The target is a DUF4878 domain-containing protein from Chloroflexota.

Target sequence: MRWLIAALLTFVLGTWLLGAPPPGRAVDAVARAAITALGRGDAAAAYRLTDLDFRADCPLHRFAGSVQARQERYRAVRVRAVHATPPRGLRVSATVVLDTPEGERVERWEFAREGSRWYVYENLQQCGNQ

Starting binder sequence: GYEIEVYIYRNRNGNEIIQINLKKRDPDTGEISAYTILIRIKPDGDRTTYQLLIRREDDPDDVRTYVFSDLDDVLRALREFIEDFIR

The predicted pose of the binder on its target:
Amino acid sequence: MRWLIAALLTFVLGTWLLGAPPPGRAVDAVARAAITALGRGDAAAAYRLTDLDFRADCPLHRFAGSVQARQERYRAVRVRAVHATPPRGLRVSATVVLDTPEGERVERWEFAREGSRWYVYENLQQCGNQ
Amino acid sequence: GYEIEVYIYRNRNGNEIIQINLKKRDPDTGEISAYTILIRIKPDGDRTTYQLLIRREDDPDDVRTYVFSDLDDVLRALREFIEDFIR
Repeated sequence: MRWLIAALLTFVLGTWLLGAPPPGRAVDAVARAAITALGRGDAAAAYRLTDLDFRADCPLHRFAGSVQARQERYRAVRVRAVHATPPRGLRVSATVVLDTPEGERVERWEFAREGSRWYVYENLQQCGNQ
Repeated sequence: GYEIEVYIYRNRNGNEIIQINLKKRDPDTGEISAYTILIRIKPDGDRTTYQLLIRREDDPDDVRTYVFSDLDDVLRALREFIEDFIR
């Protein structure tokens, strides 16, 4: 009995310390990359973070217009925190807390999973259709 | 081994989506190959347009896109891709 408990604790601690990051770490990284790309007006970098369904309807050149239109909103903005919910199928919702020159801003973002990678689903997917 | 996930849903525009996530690990080398396949079914009056998109997980900029007017062509393309993937 004691050996099984000790083995479980060692496995859990070892896995946590040496294994993959917590589920929310991947979404955190994607959110930070998206905010950085938007602030720089880097449409190609932002486009890499969109899912396949969006790309099928939105070519890069139209997406780029929406990135340029949004650049001022994200200029000099940094991600302070990402508070993701547990995944529901292919979706994760998150509260993204931003530090902006005008103070704190809170945004809701959604992410879509394709295999083992996460893409931004909601806040990034504006095609520039006016 | 192989991992396959299949999801069927409607997107925000009402198009039916079939999403297939494929993953294999080479038992000899440990190399991982993973793809996402998306089939988008778009009604257009009397006709239906099918889009097949394939993206390799480690190269997200490179998306292969096919457009078909016939479901048999979609299934043939999908079969050929999966057969190559399994080999």

All structures and binding effects described here are computed predictions, and none comes from a measurement.

## Candidate 1: positions 55 and 61

The binder changes R55→W and D61→K are evaluated together, and the predicted verdict is a loss. On strand 4, W55 still lies against target L52 and Y119, but lacks the arginine's salt bridge to target E114 and hydrogen bond to the target T50 backbone. In the following loop, K61 gives up the aspartate's salt bridges to target R48 and R55, and the binder repositions. Broken charge pairing is a plausible cause, and the starting sequence remains the best design so far.

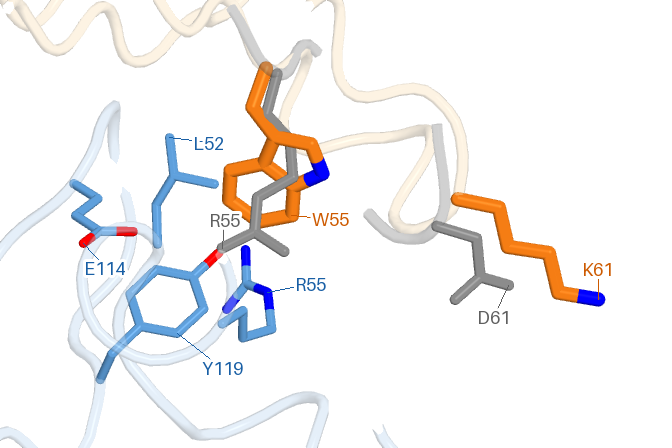
R55→W and D61→K near target L52, R55, E114 and Y119, with the old binder overlaid on the new pose, old side chains gray, new ones orange and target residues blue. The close-ups each come from a single predicted structure, whose polar contacts are dashed; some don't hold up in repeat predictions, and the text doesn't count them.

## Candidate 2: positions 12 and 57

When R12→E and E57→P enter the binder's loops, predicted affinity falls sharply. Binder R12 pairs with target E122 and contacts Y121 and Q125, whereas E12 sets a negative charge beside E122. P57 still rests against target R117 but loses the glutamate's hydrogen bonds to S116 and R117, as expected of a residue with neither a polar side chain nor a backbone NH. Both repulsion and lost bonding may contribute.

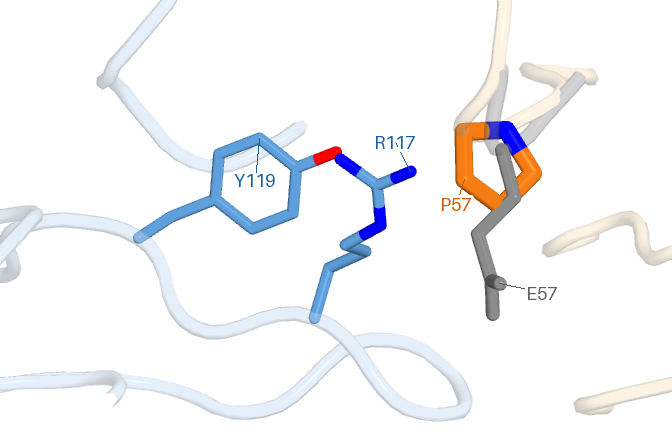
E57→P near target R117 and Y119, with the old binder overlaid.

## Candidate 3: positions 40 and 60

The R40→K and P60→N changes seem to do little to predicted binding. On strand 3, K40 preserves the salt bridges to target D53 and D57, exchanging contact with A56 for a hydrogen bond to the D53 backbone. N60 adds loop hydrogen bonds to target R48 and R55. However, the binder settles differently and its D61 no longer pairs with target R55, so gains and losses may cancel. Neither change is kept.

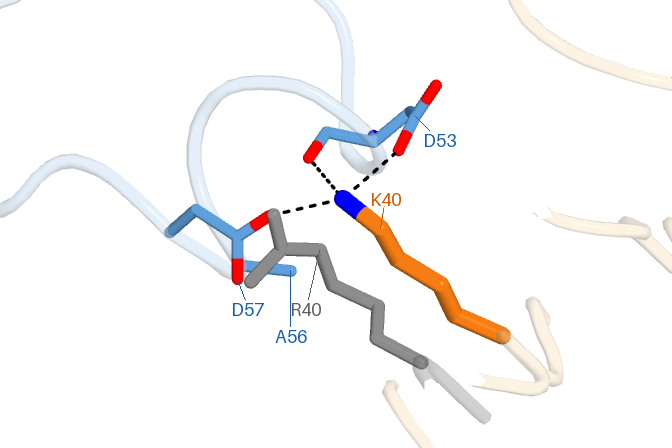
R40→K beside target D53, A56 and D57.

## Candidate 4: positions 57 and 60

For E57→D with P60→A, the computed verdict is a loss. Binder D57 retains the hydrogen bond to the target S116 backbone but none of the glutamate's other contacts with S116 and R117. A60 keeps the backbone bond to target R55 and gains contact with R48. Since the charge is unchanged, the shorter reach of aspartate may matter, although removing proline could also loosen the loop.

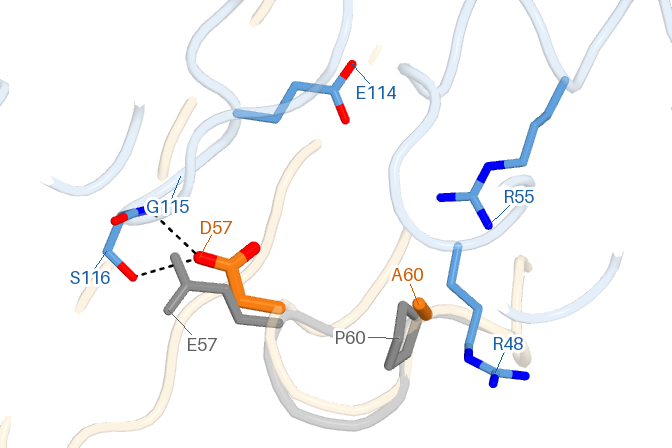
E57→D and P60→A near target R48, R55, E114, G115 and S116, with the old binder overlaid.

## Candidate 5: positions 53 and 55

With L53→V and R55→M on strand 4, predicted affinity holds and the best design so far stands. V53 meets target L52 and A56 as leucine does, while M55 keeps only the contact with L52. The salt bridge to target E114 therefore appears dispensable here, perhaps because methionine also removes a positive charge from the vicinity of target R55.

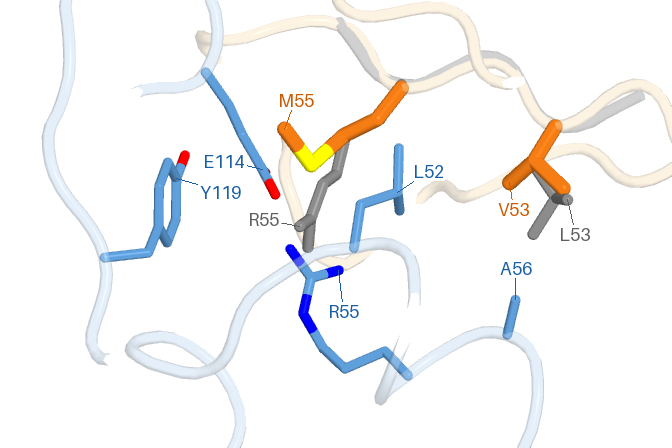
L53→V and R55→M near target L52, R55, A56, E114 and Y119, with the old binder overlaid.

## Candidate 6: positions 40 and 63

The R40→S and V63→Q changes seem to hurt predicted binding severely. Serine is short and uncharged, so binder S40 only grazes target D53 and forfeits the salt bridges to D53 and D57. On strand 5, Q63 stays against target L52 and hydrogen bonds to target R55. Given that lysine is tolerated at position 40, the missing positive charge is the likelier cause.

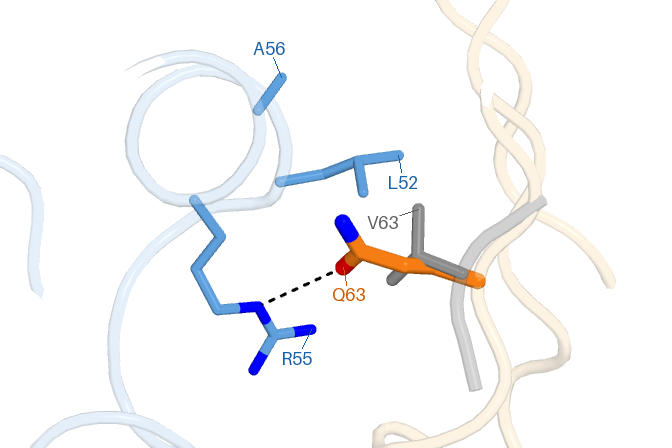
V63→Q near target L52, R55 and A56, with the old binder overlaid.

## Candidate 7: positions 51 and 61

Q51→M and D61→F together return a predicted loss. On strand 4, binder residue 51 only brushes target A56 in either form. F61 spreads its ring over target A44, Y47 and R48 but cannot form the aspartate's salt bridges, and binder K42 also parts from target D57. The added nonpolar contact apparently does not repay the lost charge pairing.

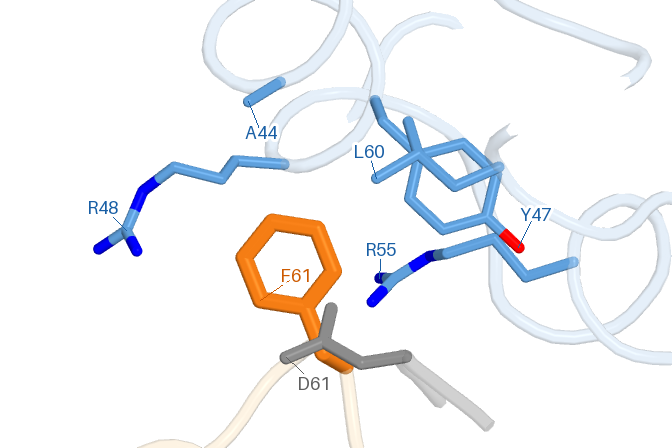
D61→F among target A44, Y47, R48, R55 and L60.

## Candidate 8: positions 38 and 40

When strand 3 carries L38→F and R40→E, predicted affinity drops steeply. F38 covers target L52 and D53 much as leucine does. E40, by contrast, confronts target D53 and D57 with their own charge, turning attraction into repulsion. This agrees with the serine result and suggests that these aspartates need a basic partner.

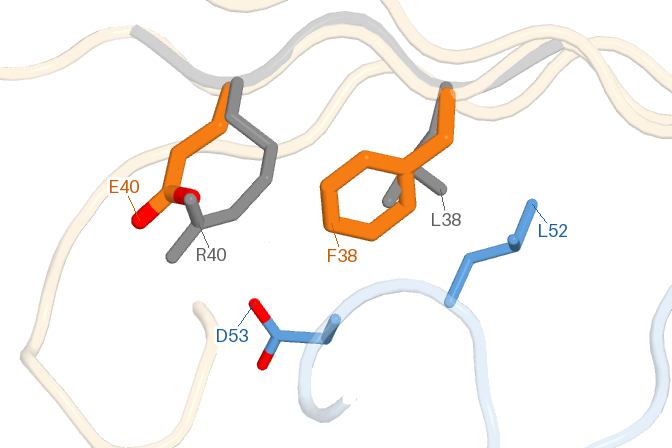
L38→F and R40→E near target L52 and D53, with the old binder overlaid.

## Candidate 9: positions 38 and 55

The L38→A and R55→I changes seem to hurt predicted binding. Binder A38 scarcely reaches target L52 and leaves D53, while binder T36 also loses contact with L52. I55 touches only L52, as methionine does in the neutral candidate 5. That comparison points to poorer coverage of the target leucine by strand 3, although isoleucine's branched shape may contribute.

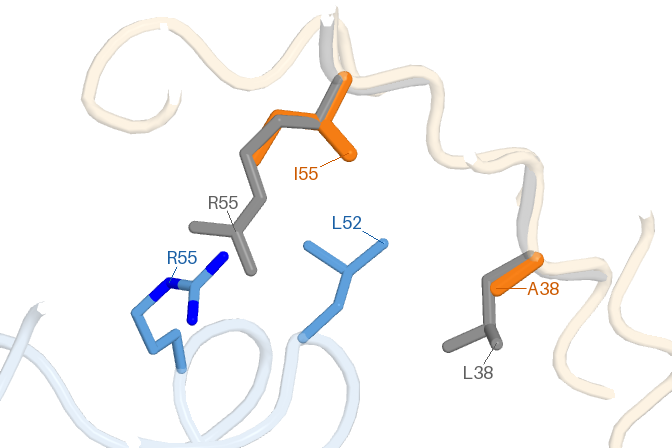
L38→A and R55→I near target L52 and R55, with the old binder overlaid.

## Candidate 10: positions 53 and 63

The modelled verdict on L53→F with V63→K is a loss. F53 retains contact with target L52 and A56, but K63 abandons the valine's hold on target L52 and R55. The binder moves, and its K42 separates from target D57. A lysine near the target arginine may be unfavorable, or the larger ring may displace the sheet.

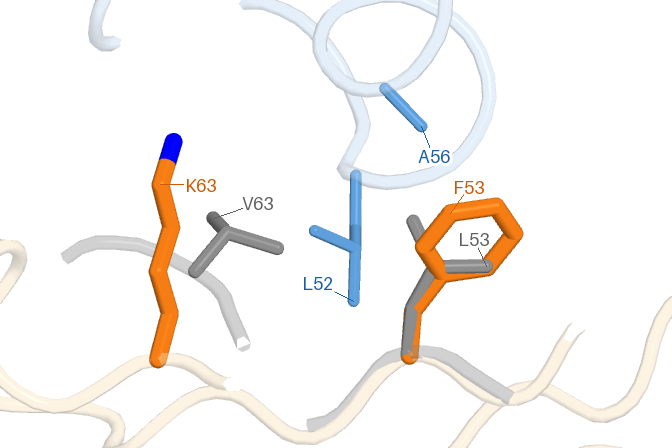
L53→F and V63→K near target L52 and A56, with the old binder overlaid.

## Candidate 11: positions 13 and 61

Introducing N13→Q and D61→Y into the binder's loops lowers predicted affinity. Q13 loses the asparagine's hydrogen bond to target D57. Y61 leans on target R48 and hydrogen bonds to it, but offers no salt bridge. Every replacement of binder D61 so far accompanies a loss, which suggests a preference for an acid, though each comes with another change.

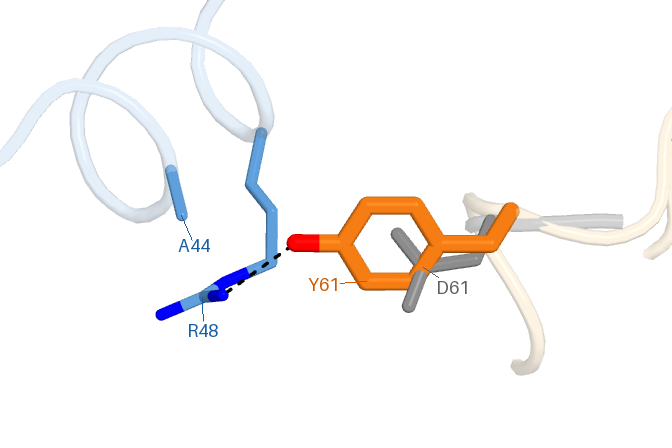
D61→Y near target A44 and R48, with the old binder overlaid.

## Candidate 12: positions 21 and 65

The N21→D and T65→I changes seem to help predicted binding, and this candidate becomes the best design so far. On strand 2, D21 touches target G115 and hydrogen bonds to its backbone just as asparagine does. On strand 5, neither T65 nor I65 makes lasting contact with the target. Binder D61 trades its salt bridge to target R55 for a backbone hydrogen bond. These contacts do not explain the gain, and both changes are carried forward.

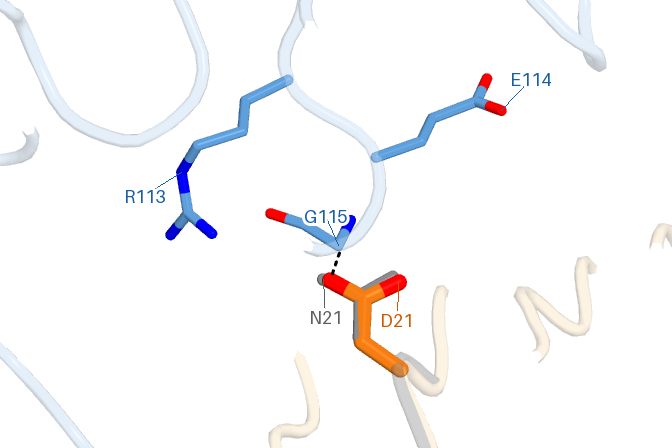
N21→D near target R113, E114 and G115, with the old binder overlaid.

## Candidate 13: positions 41 and 53

Against the new best design, I41→L with L53→W registers a predicted loss. Binder residue 41, on strand 3, has no persistent target contact in either form. W53 reaches target R55 as well as L52 and A56, but the binder is displaced and its T36 leaves target L52. As with phenylalanine, a bulky ring may crowd this part of the target helix.

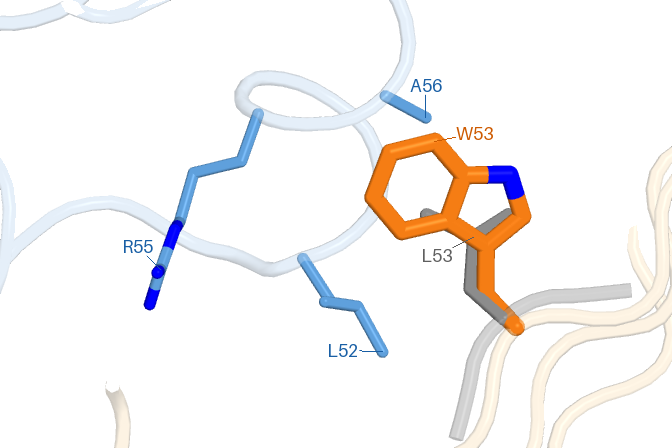
L53→W against target L52, R55 and A56.

## Candidate 14: positions 11 and 19

When N11→K and Q19→Y are added, predicted affinity falls. On strand 1, K11 replaces a hydrogen bond to target D53 with salt bridges to D51 and D53, and also reaches Y121 and Q125. On strand 2, Y19 contacts target L90, E114 and G115 but loses the glutamine's bond to the R113 backbone. As the binder rearranges, its Y7 and D21 lose hydrogen bonds to target R113 and G115, respectively. Disturbing this network may outweigh the new contacts.

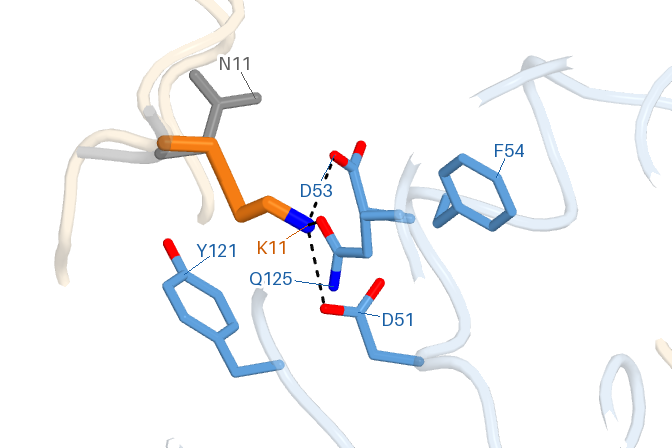
N11→K among target D51, D53, F54, Y121 and Q125.

## Candidate 15: positions 12 and 18

The R12→S and I18→M changes seem to leave predicted binding much as it is, and neither is retained. In the best design so far, binder R12 simply rests against target Y121, a contact that S12 largely gives up. Position 18, on strand 2, has little target contact before or after. The arginine thus appears optional here, suggesting that any cost of glutamate at position 12 comes from repulsion.

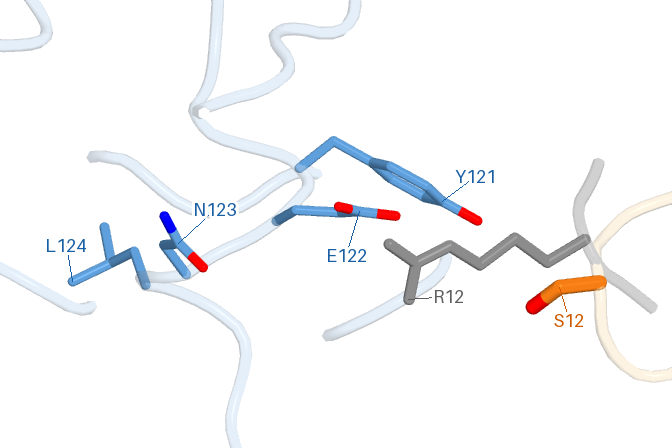
R12→S near target Y121, E122, N123 and L124.

## Candidate 16: positions 40 and 53

For R40→K with L53→A, the predicted verdict is a gain, and both changes are kept. Binder K40 maintains the salt bridges to target D53 and D57 and adds a bond to the D53 backbone, while A53 still touches target L52. Both withdraw from target A56, and binder Q51 now lies against that residue, hydrogen bonding to its backbone and to D57. Smaller side chains may make room for the glutamine. R40→K also appears in the neutral candidate 3, but with a different partner, so neither change can take sole credit.

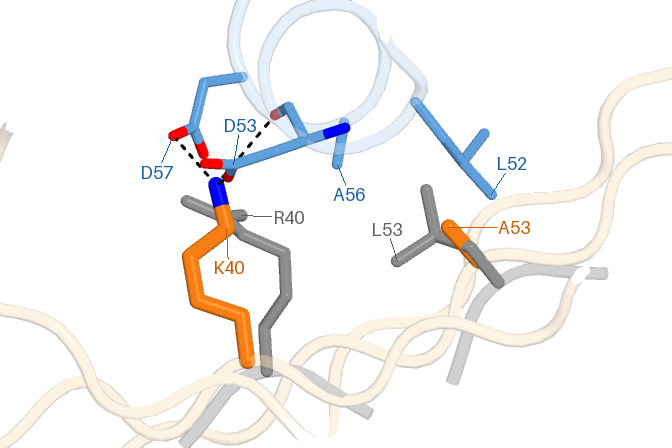
R40→K and L53→A beside target L52, D53, A56 and D57.

## What the target asks of a binder

The best design overall combines N21→D, R40→K, L53→A and T65→I. It is predicted to bind far better than the starting design, with a confidently modelled interface.

Final binder sequence: GYEIEVYIYRNRNGNEIIQIDLKKRDPDTGEISAYTILIKIKPDGDRTTYQLAIRREDDPDDVRIYVFSDLDDVLRALREFIEDFIR

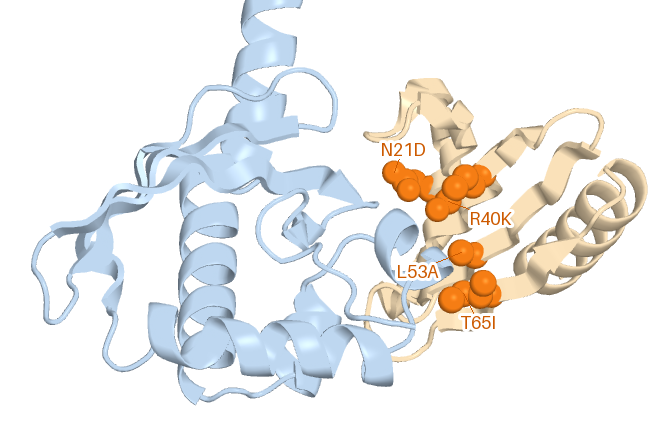
The final complex, with the target pale blue, the binder pale orange and side chains that differ from the start as orange spheres.

The predictions favor charges that complement the target helix. The clearest preference is for lysine or arginine at binder position 40, facing target D53 and D57 with support from binder K42. An aspartate at binder position 61 suits target R48.

Around target L52, they favor close contact from binder T36, L38 and V63, with a small side chain at 53 and room for Q51 to reach target A56 and D57. Binder I65 also meets A56 in the final model, and position 55 accepts arginine or, alongside V53, methionine. At the edges, they favor keeping binder Y7 and Y9 against target L90, N11 bonded to target D53, Q19 and D21 bonded to the target backbone at R113 and G115, and a full-length glutamate at 57 for target S116 and R117.

Although paired changes leave individual effects uncertain, the predictions argue against serine or an acid at binder position 40, an acid at 12, alanine at 38, aromatic rings at 53 or 61, and lysine at 61 or 63. Extra contacts appear to offer little when they disturb the hydrogen bonds and salt bridges already in place.